A leucine on a loop of the target, an inner membrane protein from Enterobacterales, lies at the heart of this site, with both helices of a 67-residue minibinder resting against it.

Target: MILWKTHLTVSWFTQLFSTLFYVTFEIALLLFPWSPNFIYIWVPSLFLLIIGWYFSQRNINRIKGDLILLNDNRVQWKLHEWRLAKRPWISRFGARLTLESALNNKQITLWVAFDSMAENDWRNFSQLLMQYPDI

Starting binder: SNEADYQELQYFNDTYRAMYRRYHAEQPDMSPEEREEFTREAEAQYRVDEARYDAVLPRVEAARAAQ

Computed backbone of the complex, before any changes:
């Protein structure tokens, strides 16, 4: 039985926050008074921050698709059935779901940002999660 | 064209939901060997379908953004 279905899109808010996080560290490295002898350390560190930002953006871009809430604390996501392992953490900016696979009991964390869906859908989704039975 | 993309996405969702509904109905009568075989088949089917599912998502997103 389907309790709720929504289509998630890539959240620009999550992308922006991740970008601000990495930009802040990039600026801190540039403003720190490094000795000229340390260029072999801080220049590679700048490249590592860029690589970290790239993987962060790649991971955020993978959070898209249909999210289907089923009865009995089950969730269908990415063509797999998951079970909510614990009560969802809910805030005004998003919800964090801890999902356990129905087949192999591996756990993942899914971040559902408020702007990954339409505003009315987000309000209904967050209200449903706060009232989700059996958690 | 947009309708075809929505129908393909819905087909994947319905097919996999039906598969898991059947699994839950049959699981109490399954031996451990039968459960492992079902898990292996489900994962193999997902690997086949993953490319199609990932390809349809951007098309559906583009269609919804244009509305």
């Amino acid at each position: 039985m389907i309790l709720w279905k929504t289509h998630l899109t890539v959240s620009w808010f999550t992308q922006l926050f991740s970008t601000l996080f990495y930009v802040t560290f990039e600026i801190a490295l540039l403003l720190f008074p490094w000795s000229p002898n340390f260029i072999y350390i801080w220049v590679p560190s700048l490249f590592l921050l860029i690589i970290g930002w790239y993987f962060s953006q790649r991971n955020i871009n993978r959070i898209k698709g249909d999210l289907i809430l089923l009865n009995d604390n089950r969730v269908q996501w990415k063509l797999h059935e998951w079970r909510l392992a614990k009560r969802p953490w809910i805030s005004r900016f998003g919800a964090r779901l801890t999902l356990e696979s129905a087949l192999n009991n591996k756990q993942i964390t899914l971040w559902v940002a408020f702007d990954s869906m339409a505003e009315n859908d987000w309000r209904n989704f967050s209200q449903l999660l706060m009232q989700y039975p059996d958690i | 064209s947009n309708e075809a993309d929505y129908q393909e996405l819905q087909y994947f969702n319905d097919t996999y939901r039906a598969m898991y509904r059947r699994y839950h109905a049959e699981q109490p009568d399954m031996s451990p060997e039968e459960r492992e075989e079902f898990t292996r088949e489900a994962e193999a089917q997902y690997r086949v379908d993953e490319a199609r599912y990932d390809a349809v998502l951007p098309r559906v997103e583009a269609a919804r953004a244009a509305q």

Every structure here is computed, and each gain or loss is likewise an estimate rather than a measurement.

Round 1 makes p.Tyr16Ser in the binder's first helix, removing a ring that lies against that leucine, target Leu79. Predicted affinity decreases sharply. The variant cannot be placed reliably on the target, so lost packing is only a possible cause.

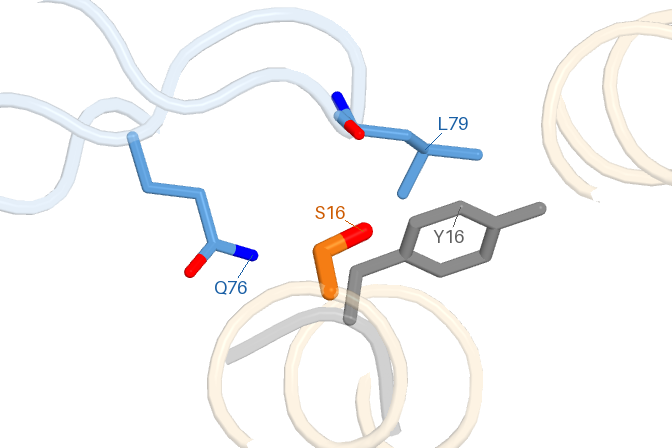
Binder p.Tyr16Ser, overlaid on the earlier pose near target Gln76 and Leu79, with the old side chain gray, the new orange and target residues blue. Here and below, any dashes link polar atoms that lie close in one sampled model; only those that persist from model to model count as bonds in the text.

Round 2 tries p.Arg64Asn in the second helix, where arginine leans on target His7 and hydrogen-bonds to it. The predicted effect is strongly negative, and no dependable pose emerges. Asparagine may be too short to reach the histidine.

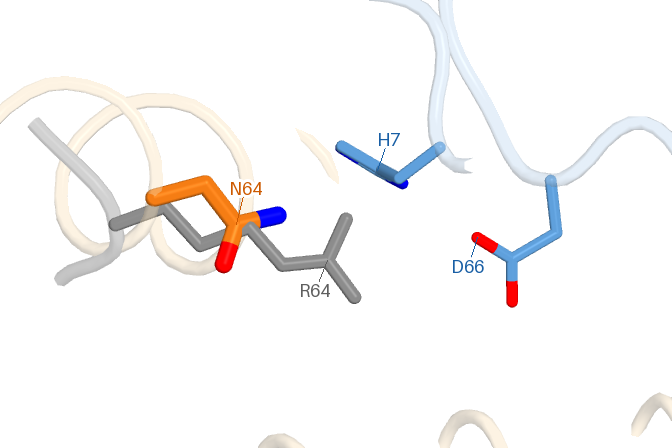
Binder p.Arg64Asn, overlaid on the earlier pose beside target His7 and Asp66.

In round 3, p.Phe12Leu replaces another first-helix ring touching target Leu79. Predicted affinity increases, making this the running best. Leucine keeps the contact, and binder Tyr46 gains a hydrogen bond to the backbone of target Lys78. The smaller side chain perhaps lets its neighbours settle more comfortably.

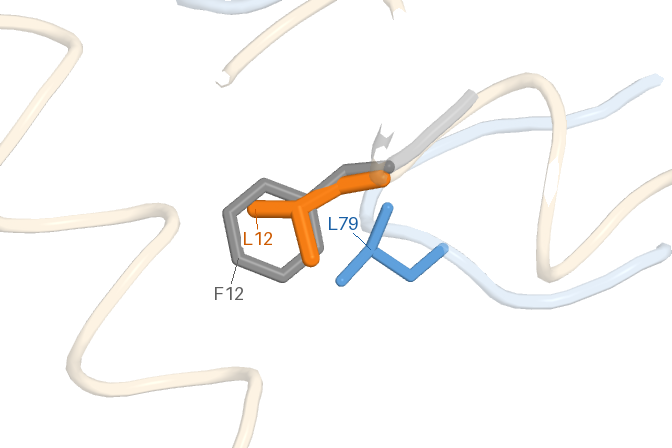
Binder p.Phe12Leu beside target Leu79.

Round 4 repeats p.Tyr16Ser, again taking a ring off target Leu79, now with binder Leu12 present. This variant is a better predicted binder and is carried forward. Serine still touches Leu79 and also hydrogen-bonds to its backbone, although binder Tyr46 loses its new bond. A short hydroxyl side chain seems to suit this loop, but conditionally, since only position 12 distinguishes this variant from that of round 1.

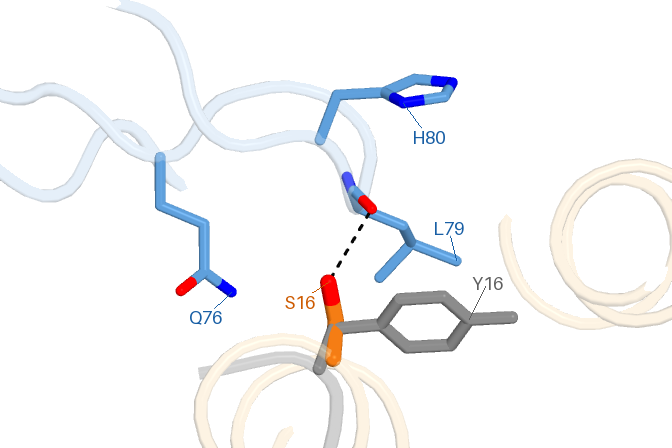
Binder p.Tyr16Ser with target Gln76, Leu79 and His80.

Round 5 introduces p.Tyr23Arg late in the first helix, where tyrosine covers target Leu103. Predicted affinity decreases steeply. Arginine still meets Leu103 and bonds to the backbone of target Ala102, but binder His24 loses its bond to target Glu81, and binder Phe38 leaves Leu103. This nonpolar patch probably prefers a ring to a flexible, charged chain.

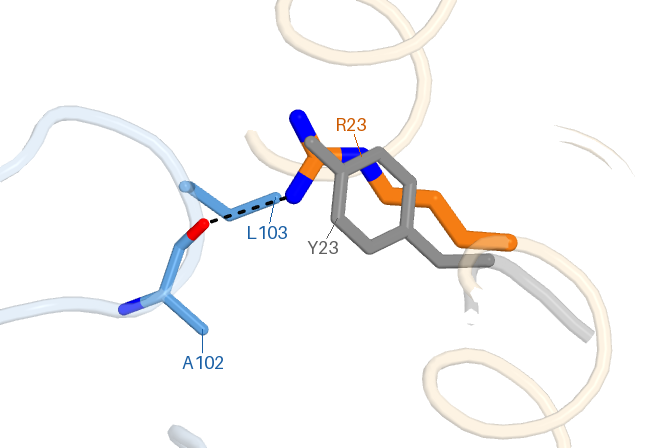
Binder p.Tyr23Arg beside target Ala102 and Leu103.

Round 6, p.Leu12Ala, trims a side chain that by now only grazes target Leu79. The result is expected to be a weaker binder. Yet alanine sits against Leu79, and binder Gln10 gains hydrogen bonds to target Lys5 and Asp66, so the contacts do not explain the loss.

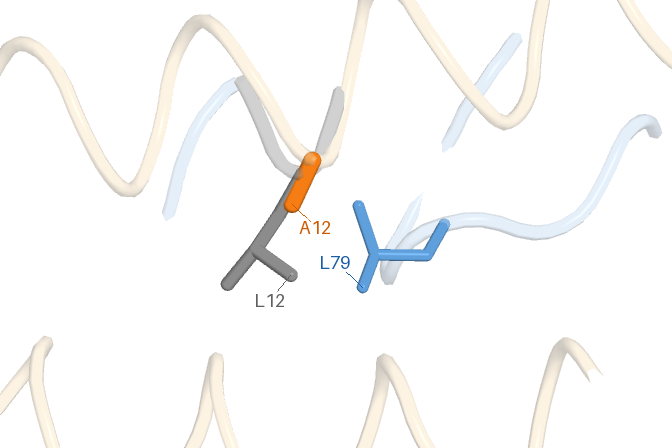
Binder p.Leu12Ala next to target Leu79.

With p.His24Leu, round 7 replaces the first-helix histidine that hydrogen-bonds to target Glu81. The predicted effect is negative. Leucine finds no lasting partner. Binder Arg17 picks up target Leu70 and Gln76, but binder Asn13 and Arg64 lose hydrogen bonds to target Gln76 and His7, respectively, and binder Phe38 leaves target Leu103. The polar link to Glu81 may help hold the helix in register.

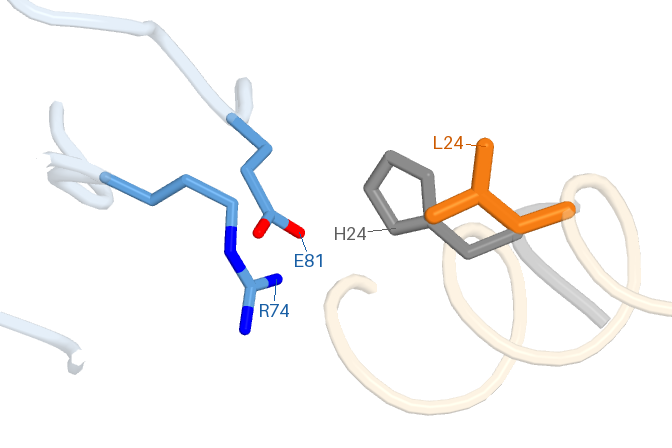
Binder p.His24Leu with target Arg74 and Glu81.

Round 8 brings p.Arg17Thr to the middle of the first helix, where arginine rests on target Ile2. This is a much poorer predicted binder, with no trustworthy placement. Threonine has less reach and, being β-branched, is less suited to a helix; either could matter.

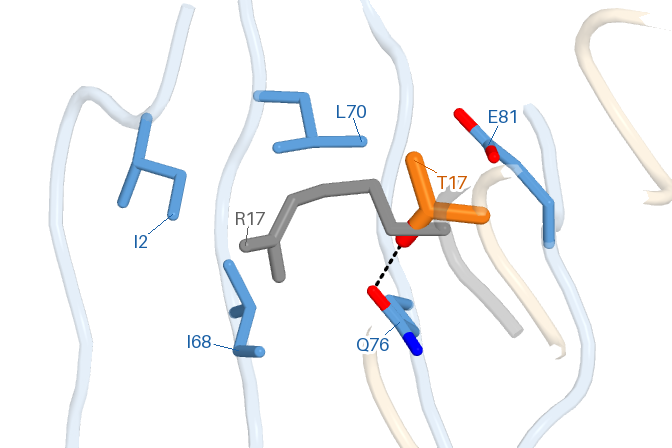
Binder p.Arg17Thr among target Ile2, Ile68, Leu70, Gln76 and Glu81.

Round 9 uses p.Arg64Glu to reverse the charge of the residue bonded to target His7. Predicted affinity decreases. Glutamate merely brushes the histidine, suggesting that arginine's length and hydrogen-bond donors are useful here.

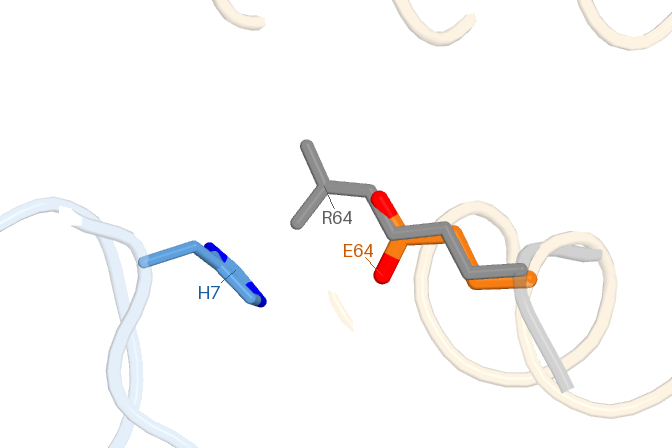
Binder p.Arg64Glu beside target His7.

In round 10, p.Gln10Asp changes a first-helix residue with no persistent target contact. The predicted effect is positive, and Asp10 joins Leu12 and Ser16 in the running best. It forms a salt bridge with target Lys5, while binder Arg64 gains one with target Asp66. Matching the charges on these strands probably accounts for the gain.

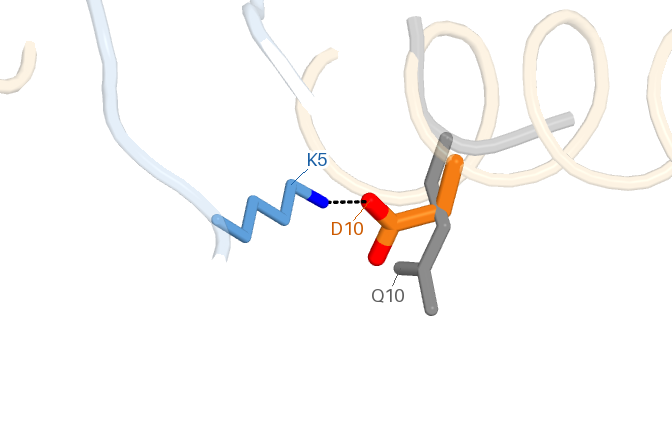
Binder p.Gln10Asp beside target Lys5.

Round 11 combines p.Ser16His, p.Asp49Ile and p.Arg64His. The serine bonds to the backbone of target Leu79, the second-helix aspartate skims that leucine, and the arginine engages target His7 and Asp66. Predicted affinity decreases greatly, and the pose becomes uncertain. Losing two polar anchors is a plausible cause, but no single substitution can be blamed.

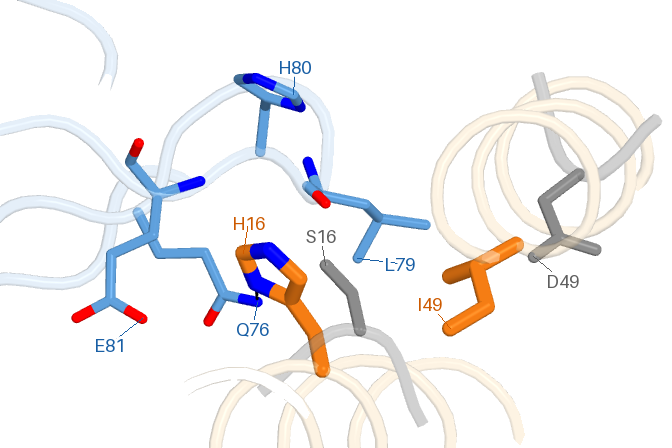
Binder p.Ser16His and p.Asp49Ile with target Gln76, Leu79, His80 and Glu81.

Round 12 restores the original ring through p.Ser16Tyr, replacing the serine bonded to target Leu79. The variant is a poorer predicted binder. Tyrosine touches Leu79 without the backbone bond, and binder Asn13 loses a hydrogen bond to target Gln76. Alongside binder Leu12, serine's bond appears to be worth more than aromatic bulk.

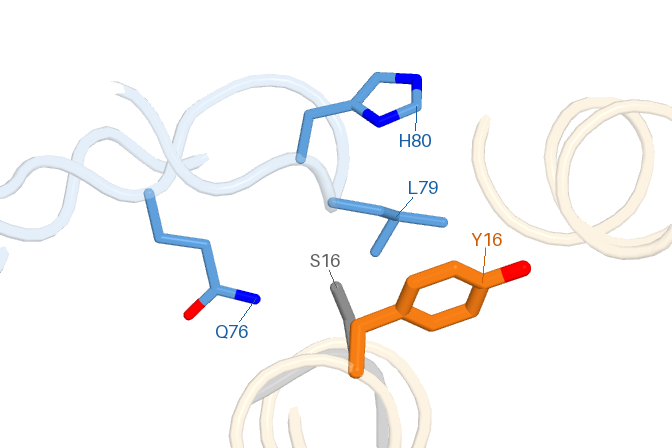
Binder p.Ser16Tyr near target Gln76, Leu79 and His80.

Round 13 tests p.Arg64Thr, at the arginine spanning target His7 and Asp66. Predicted affinity decreases. Threonine holds neither partner, presumably because it is short and uncharged.

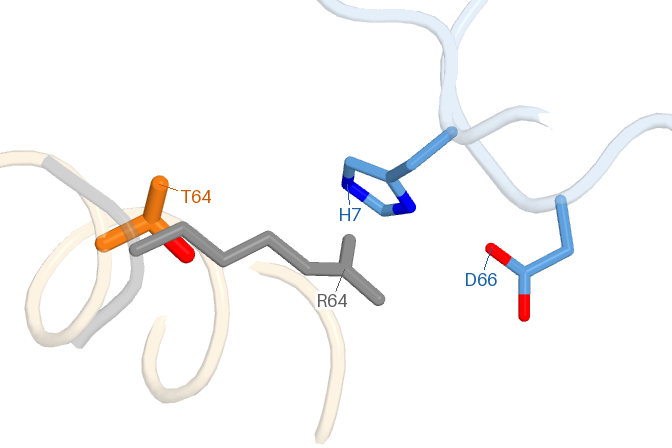
Binder p.Arg64Thr with target His7 and Asp66.

Round 14 joins p.Asn13Leu in the first helix to p.Tyr46Leu and p.Glu50Asp in the second. The asparagine hydrogen-bonds to target Asp66 and Gln76 and touches Ile68, the tyrosine lies against target Leu79 and His80, and the glutamate scarcely reaches Leu79. The combination is expected to be a stronger binder and becomes the running best.

Binder Leu13 now nestles against target Asp66, Lys78 and Leu79, keeping its backbone bond to Gln76. Binder Leu46 retains the tyrosine's partners, and binder Asp50 touches and hydrogen-bonds to target His80. Elsewhere, binder Leu12 closes on Leu79, and binder Glu43 and Tyr53 gain bonds to target Asn104 and Asp66, respectively. Binder Tyr20 loses a bond to His80, and Arg64 its salt bridge. Closer packing around the loop may outweigh those losses, though the three substitutions cannot be credited separately.

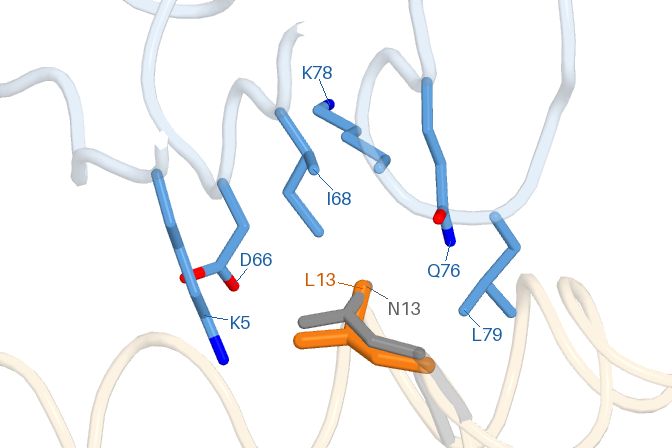
Binder p.Asn13Leu among target Lys5, Asp66, Ile68, Gln76, Lys78 and Leu79.

Round 15 applies p.Ser16Arg, p.Asp50Pro and p.Arg64Gln, at residues contacting target Leu79, His80 and His7, respectively. The predicted effect is heavily negative, leaving no convincing pose. Crowding at the loop, proline within a helix and shorter reach toward His7 could each contribute.

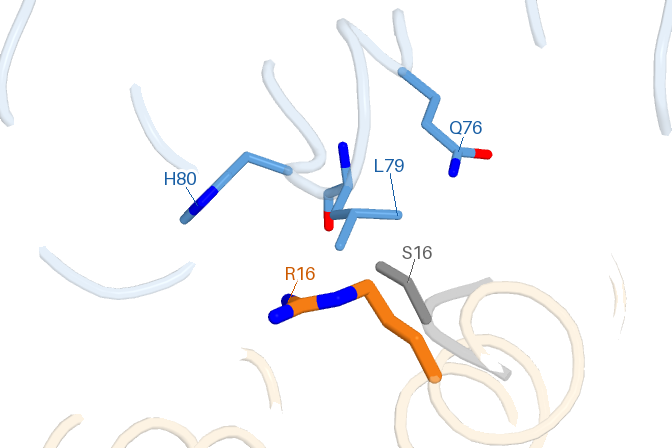
Binder p.Ser16Arg, overlaid on the earlier pose near target Gln76, Leu79 and His80.

Round 16 makes p.Leu9Ile, p.Leu13Phe and p.Tyr20Phe along the first helix. Leu9 grazes target Asp66, Leu13 sits against target Asp66, Lys78 and Leu79, and Tyr20 contacts target His80, Glu81, Ala102 and Leu103. Predicted affinity decreases markedly. Ile9 still only grazes Asp66, Phe13 spreads onto target Ile68 and Gln76 but lacks the backbone bond, and Phe20 keeps its packing without tyrosine's bond to the Glu81 backbone. Binder Ala42 gains contact with Leu103, while binder Asp50 loses its packing against His80. The missing hydrogen bonds may be responsible, but the effects are entangled.

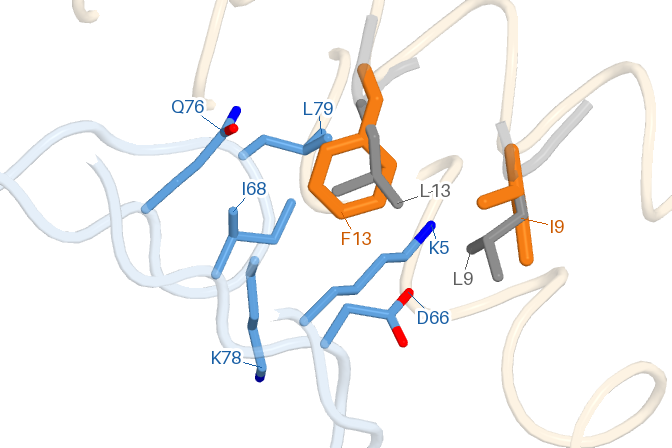
Binder p.Leu13Phe and p.Leu9Ile with target Lys5, Asp66, Ile68, Gln76, Lys78 and Leu79.

The best design overall comes from round 14 and is expected to be a far stronger binder than the start. It carries p.Gln10Asp, p.Phe12Leu, p.Asn13Leu, p.Tyr16Ser, p.Tyr46Leu and p.Glu50Asp.

Final binder: SNEADYQELDYLLDTSRAMYRRYHAEQPDMSPEEREEFTREAEAQLRVDDARYDAVLPRVEAARAAQ

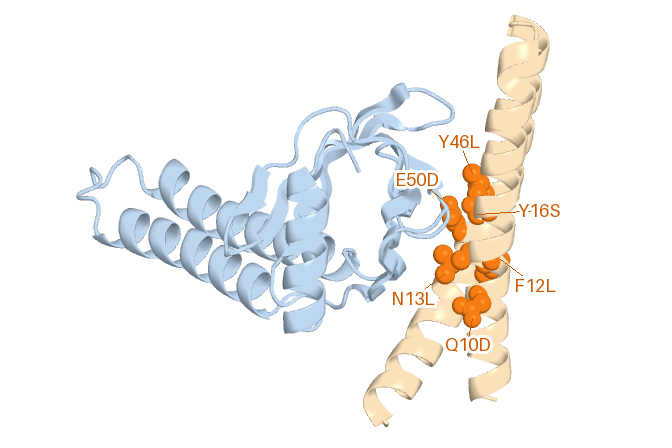
The final complex, with the target pale blue, the binder pale orange and side chains differing from the start as orange spheres.

For this target, the predictions favor surrounding its Leu79 with modestly sized side chains: leucine at binder position 12 and, given that leucine, serine at 16 to bond to the loop backbone. Leu13, Leu46 and Asp50 are favored as a set, with binder Tyr53 also lining the loop. Farther out, they favor aspartate at 10 for target Lys5, arginine at 17 for target Ile2 and Gln76, histidine at 24 for target Glu81 and arginine at 64 for target His7. Tyrosines at 20 and 23 cover target Leu103, though position 20 is never varied alone. The changes to avoid are shortening either arginine, putting arginine at 23 or leucine at 24, trimming 12 to alanine, and pairing Ser16 with Phe12.